This site on a TIGR04076 family protein asks a binder to cover a largely nonpolar, proline-rich surface of helix, strand and loop while accommodating the arginines and acidic residues around it. All structures and binding outcomes here were computed, and none was measured experimentally.

Target sequence: MSGAGSAEGAGRHGGDVTELADLRIVVDRIEGRSVCGMSPGDWCEVTHSSRLRIPDGGHFCLYALAAALPLIPAKQRALDPGDWLAQDAEVACPDPEERLVMRIERTGTRRLPTEDLT

Starting minibinder: NRLIEEAKEIIEYMYENSDDSFIQDYAETMEMYIDLLENDDKLSDIMRKQLEQALKASLATMREEKEQIERNQ

Folding the sequences together gives this model.
Amino acid sequence: MSGAGSAEGAGRHGGDVTELADLRIVVDRIEGRSVCGMSPGDWCEVTHSSRLRIPDGGHFCLYALAAALPLIPAKQRALDPGDWLAQDAEVACPDPEERLVMRIERTGTRRLPTEDLT
Amino acid sequence: NRLIEEAKEIIEYMYENSDDSFIQDYAETMEMYIDLLENDDKLSDIMRKQLEQALKASLATMREEKEQIERNQ
Repeated sequence: MSGAGSAEGAGRHGGDVTELADLRIVVDRIEGRSVCGMSPGDWCEVTHSSRLRIPDGGHFCLYALAAALPLIPAKQRALDPGDWLAQDAEVACPDPEERLVMRIERTGTRRLPTEDLT
Repeated sequence: NRLIEEAKEIIEYMYENSDDSFIQDYAETMEMYIDLLENDDKLSDIMRKQLEQALKASLATMREEKEQIERNQ
């Protein structure tokens, strides 16, 4: 290990760190009638383990989020590239009348102090 | 685990009895929940409970879809 790595230096200086993926949950398609006003391309984002963000002036369907939410902690972990969790996942919303499918994309990684994680 | 077994049964039923692409996407979503519940050894108790709740809700929806298929003969 060289002493020049800034990410390695941060871990040594700030105590334990954990590397987590940031995720984006994107509506891929809606083949029925959306009652929540969603459109393909609408998204929300999870950063810093648990911070949910929606674009200014936007919204995201609560029920679509509920279908994706159980996968988020596992998909945020440091993962081997061959792990299926490291791949984009398509997630169907529970409402069969809407016929909404989303993708969960890993958009990058972030080093966080381990004590800040929930 | 009875929840997982019932979910697997209805998923298999749907693959065999429905050509609806959304129903198949929904079954694949349920399979992801099941795979984590069965094989992921890093789940917290809270995340395990959330997966179980999502799978239970999904199972209820798929049971209604199965009943509709059977009524339509």

The binder's second helix lay across the target from A92 to W84, while its third met the target's P70, P73 and P96.

The first variant was F22→H/D40→K. F22, in helix 2, rested against the target's A92, P96, R99 and V101, and the loop residue D40 formed a salt bridge with target R77. Predicted affinity fell. H22 hydrogen-bonded to the target's C93 backbone but left P96 and V101, and K40 found no lasting partner. Either the reduced nonpolar cover or the lost charge pair could have been responsible.

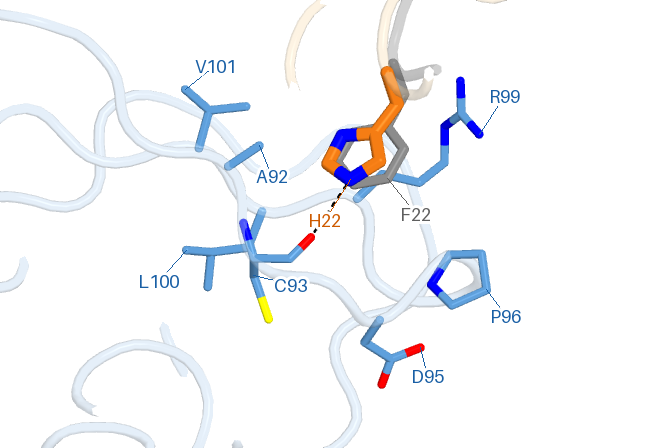
F22→H near A92, C93, R99 and V101, with the old side chain gray, the new one orange and target residues blue. Throughout, dashed lines are the polar contacts of just the one model drawn; some don't hold up in repeat predictions, and the text doesn't count them.

M47→D, also made on the starting design, changed a helix 3 residue that touched target P73. The modelled interface improved greatly, and this became the best design so far. D47 still met P73, while binder L43 reached target A74 and binder A54 reached target P70. A shorter, polar side chain may have let the helix settle more favorably.

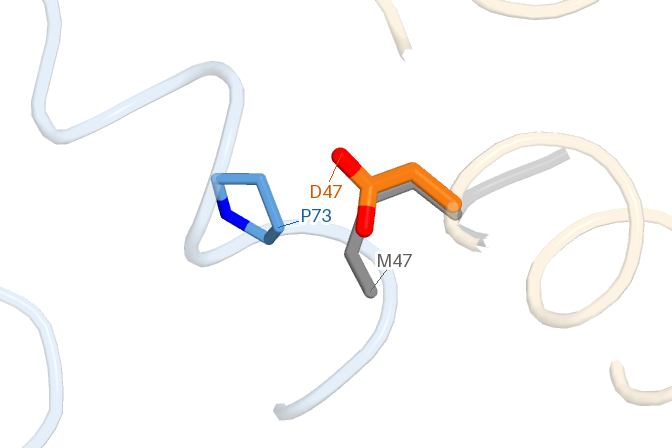
M47→D beside target P73.

Y26→E/E65→S replaced a helix 2 tyrosine lying on the target's A92 and P94, and a helix 3 glutamate that only grazed its P96. The variant was predicted to bind much worse, and no reliable binding arrangement emerged. Putting a charge against alanine and proline seemed the likelier cause, though the changes were not separated.

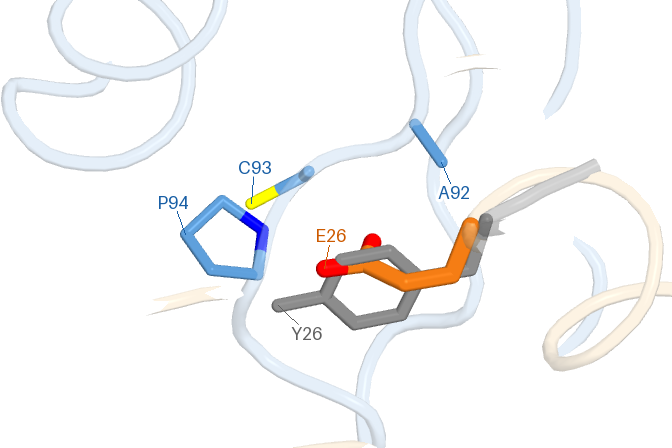
Y26→E overlaid on the earlier design's pose, with target A92, C93 and P94.

F22→E exchanged the ring covering the target's A92, P96, R99 and V101 for a carboxylate. Predicted affinity fell sharply, and the binder could not be placed with confidence. Despite the nearby R99, this spot probably needed nonpolar cover, and the acidic residues of that target loop may also have repelled glutamate.

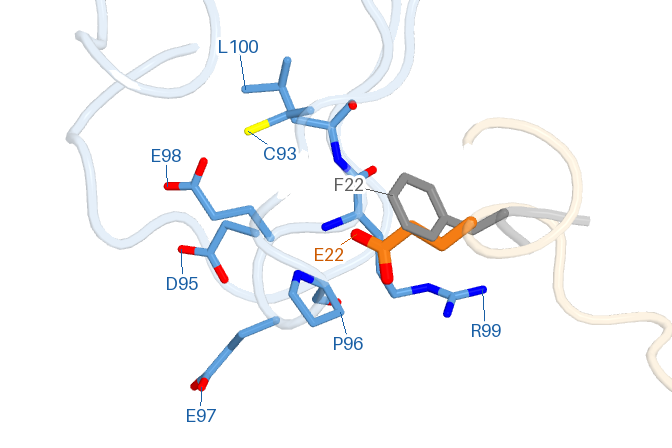
F22→E overlaid on the earlier design's pose, with target D95, P96, E97, E98 and R99.

D47→L put a hydrophobic residue back at the position facing target P73. The modelled interface deteriorated badly. Leucine still touched P73, but the contacts from L43 to target A74 and from A54 to target P70 disappeared. Since methionine had also fared poorly, this position appeared to prefer a small polar group.

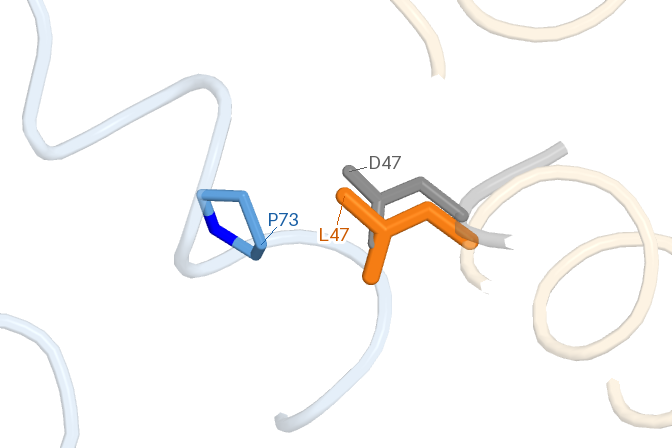
D47→L next to target P73.

D20→E/L43→F altered two loop residues, D20 paired with target R99 and L43 touching target A74. Together they were expected to reduce affinity substantially. E20 kept the salt bridge, and F43 lay against the target's R77 and L85 instead. Binder F22 lost target A92 and V101, and binder D25 came near the like-charged target E31. The longer side chains may have shifted the binder, at a cost that new hydrogen bonds elsewhere did not repay.

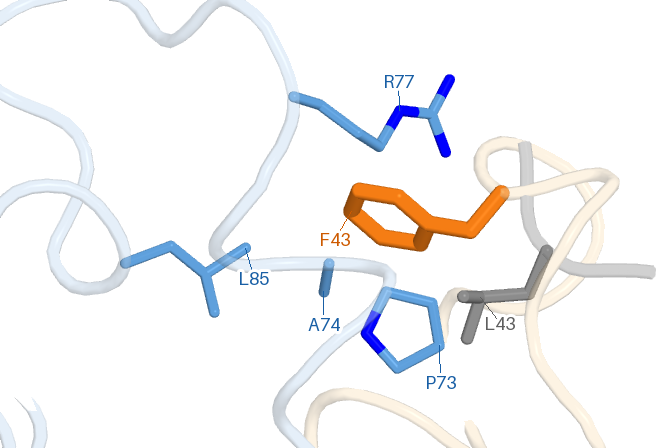
L43→F among target P73, A74, R77 and L85.

L51→V shortened a helix 3 side chain resting on target P70. Predicted affinity was essentially unchanged, and the leucine stayed. Valine maintained the contact, while binder L36 traded target A74 for L71. Either aliphatic side chain seemed adequate for covering this proline.

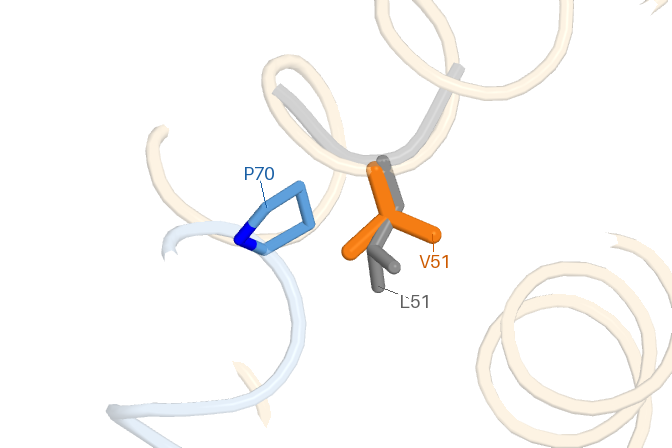
L51→V against target P70.

In D25→L/A54→L, the helix 2 aspartate had formed a salt bridge with target R29, touched V101 and sat close to the like-charged E90. The helix 3 alanine had touched target P70. This variant was predicted to bind far worse. L25 lay against the target's E90, A92 and V101, and L54 against its A67 and P70. The forfeited salt bridge, or extra bulk at position 54, could have outweighed the added packing.

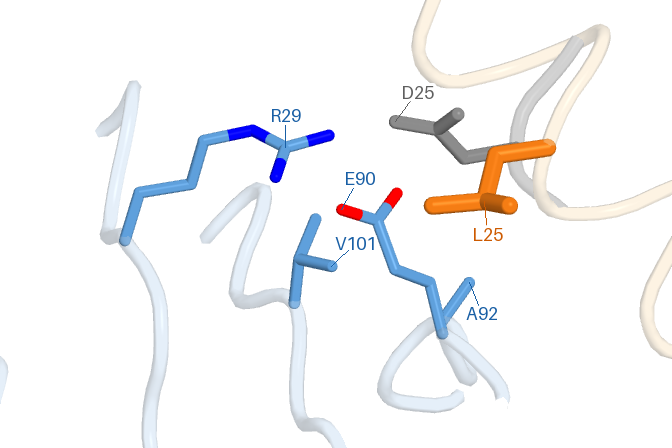
D25→L with target R29, E90, A92 and V101.

D47→N/Q50→L changed the aspartate on target P73 and a helix 3 glutamine that just brushed target P70. The modelled interface improved, making this the best design so far. N47 kept P73 and hydrogen-bonded to the P70 backbone, while L50 covered the target's L69 and P70. An amide can donate a hydrogen bond where a carboxylate cannot, and leucine suits a nonpolar patch, so either could have helped. The L43 and A54 contacts vanished again, suggesting they were dispensable.

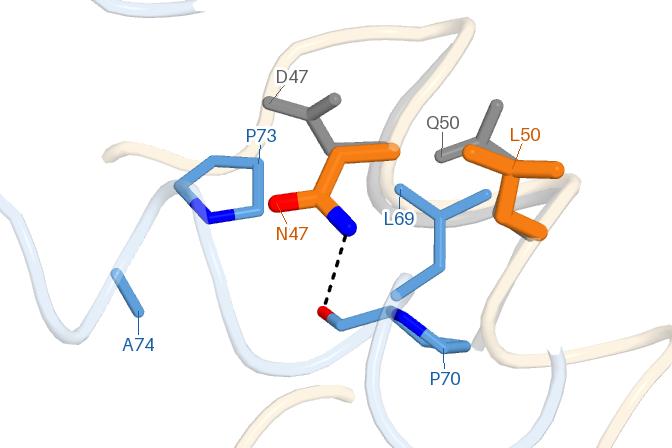
D47→N/Q50→L with target L69, P70, P73 and A74.

D25→L/N47→Q replaced the salt-bridge partner of target R29 and lengthened the amide bonded to the target's P70 backbone. Predicted affinity fell. L25 touched the target's E90 and V101, and Q47 retained P73, but both polar links were gone and binder L50 slipped off P70. Glutamine may have been too long for that hydrogen bond, although its effect could not be separated from that of losing the salt bridge.

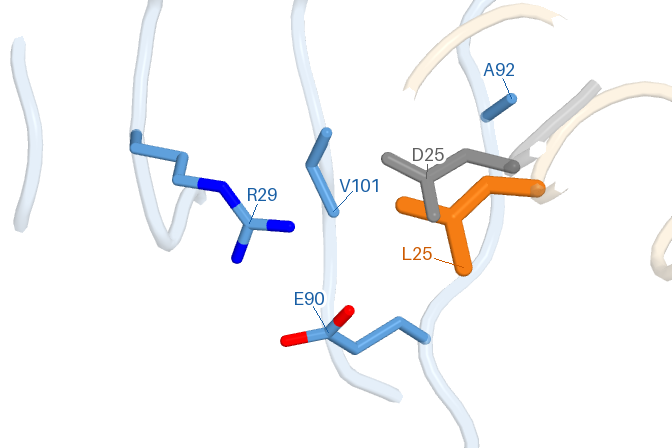
D25→L beside target R29, E90, A92 and V101.

M32→F/K42→D involved a helix 2 methionine nestled among the target's L71, W84 and A89, and a loop lysine lying along its R77. The pair was expected to reduce affinity. F32 kept the same partners, whereas D42 hardly reached R77 and formed no salt bridge. A rigid ring may have fitted less well than methionine, or the lysine's packing may have been missed.

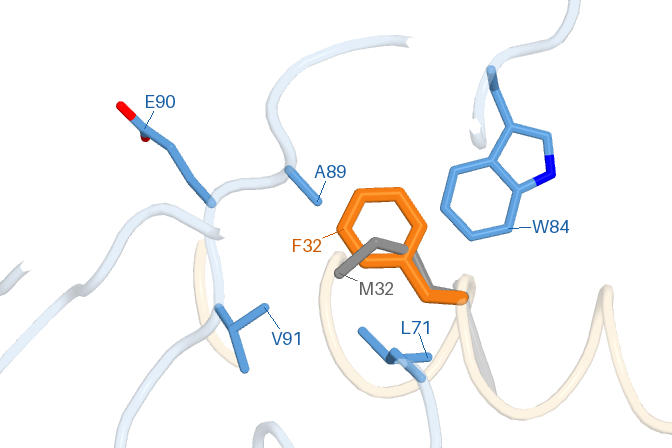
M32→F among target L71, W84, A89 and V91.

E65→Q removed the charge from the residue skimming target P96. The variant was predicted to bind about as well, and was not kept. Q65 made fuller contact with the proline, but this peripheral position apparently contributed little.

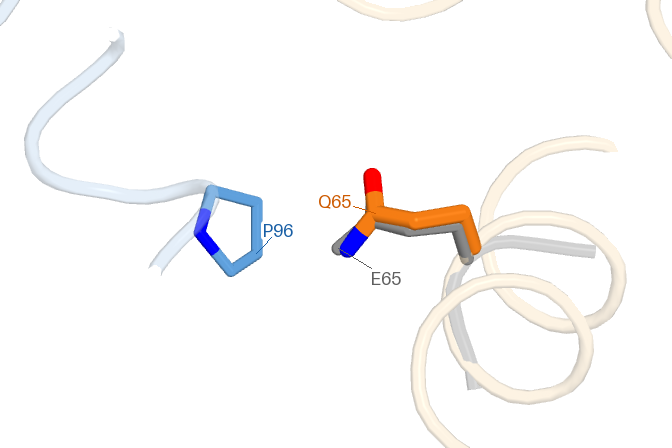
E65→Q near target P96.

D25→E/K42→I lengthened the acid paired with target R29 and replaced the lysine against target R77. The modelled interface held steady, so neither change was carried forward. E25 preserved the salt bridge and remained near target E90, and I42 still lay on R77. Each replacement plausibly did the same job as its predecessor.

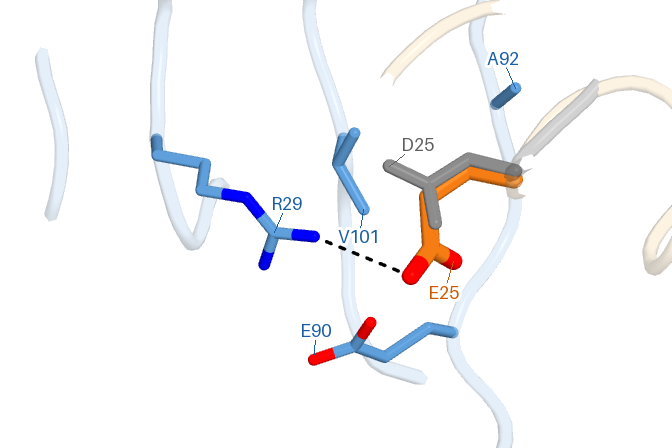
D25→E with target R29, E90, A92 and V101.

F22→M put a flexible chain in place of the ring on the target's A92, P96, R99 and V101. Predicted affinity hardly moved, and phenylalanine was retained. M22 kept all but P96, and at target P94 the binder's A57 and T61 made contact as Y26 withdrew. Set beside the glutamate result, this suggested that hydrophobicity mattered more here than aromaticity.

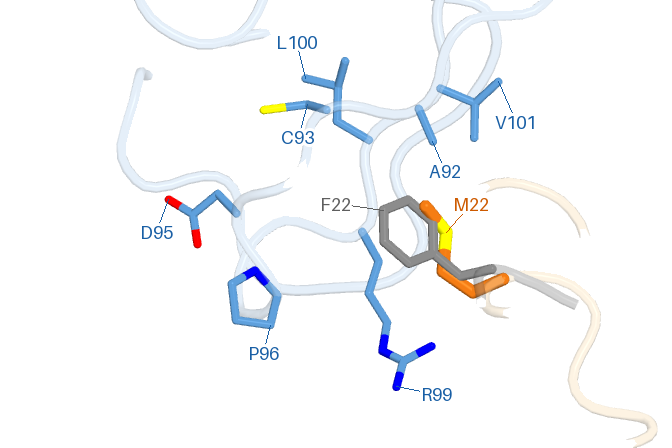
F22→M near target A92, P96, R99 and V101.

Y26→L changed the tyrosine that lay on the target's A92 and P94 and, in this design, hydrogen-bonded to the P94 backbone. The change was expected to enhance affinity, and it gave the new best design so far. L26 kept both packing partners, binder T61 took over the hydrogen bond to P94, and binder T29 reached target V91, although F22 left P96 and Y33 left P70. The smaller nonpolar side chain may have let helix 2 sit more snugly on the target strand.

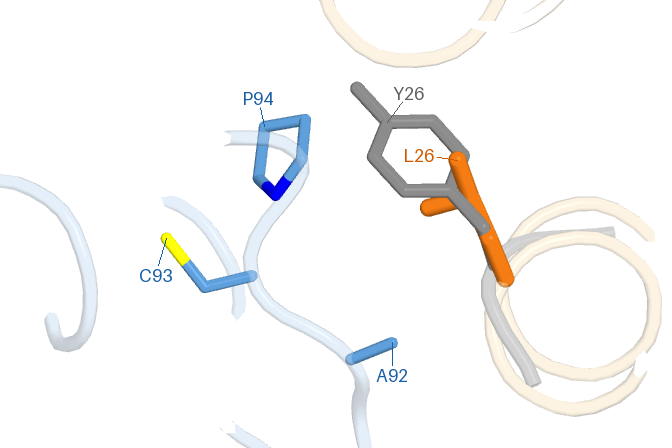
Y26→L against target A92, C93 and P94.

T29→L replaced the helix 2 threonine that touched target V91 and hydrogen-bonded to the A92 backbone. The modelled interface deteriorated. L29 contacted both residues but lacked the hydrogen bond, and packing was lost between binder D25, L26 and D35 and target V101, P94 and W84, respectively. Leucine probably left a backbone group unsatisfied while nudging the helix away.

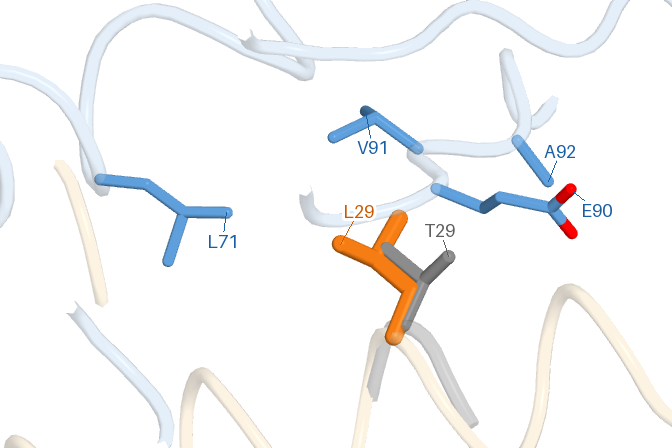
T29→L with target L71, E90, V91 and A92.

The best design overall carried Y26→L/M47→N/Q50→L. It had a confidently modelled interface and was predicted to bind far better than the starting design.

Final sequence: NRLIEEAKEIIEYMYENSDDSFIQDLAETMEMYIDLLENDDKLSDINRKLLEQALKASLATMREEKEQIERNQ

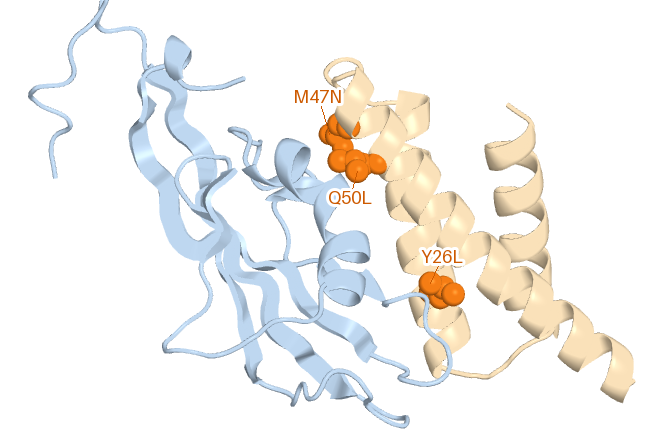
The final complex, with the target pale blue, the binder pale orange and side chains differing from the start as orange spheres.

The predictions favored nonpolar cover along the target's strand and adjoining loop: phenylalanine or methionine at binder position 22 against A92 and V101, and leucine at 26 against A92 and P94. Around the target's L69 and P70, the preferred design used leucine at 50, a change tested only alongside N47, while leucine or valine served at 51. Binder M32, Y33, D35 and L36 covered the target's L71 and W84 region, though only M32 was varied.

Between these patches, the models favored short polar side chains, with threonine at 29 bonding to the target's A92 backbone and asparagine or aspartate at 47 beside P73. The best design also kept acids at 20, 25 and 40, facing the target's R99, R29 and R77, although the evidence for these came only from paired changes. The predictions argued against an acid at 22 and probably at 26, leucine at 29, and methionine or leucine at 47. Less certainly, they also disfavored extra bulk at 32, 43 and 54.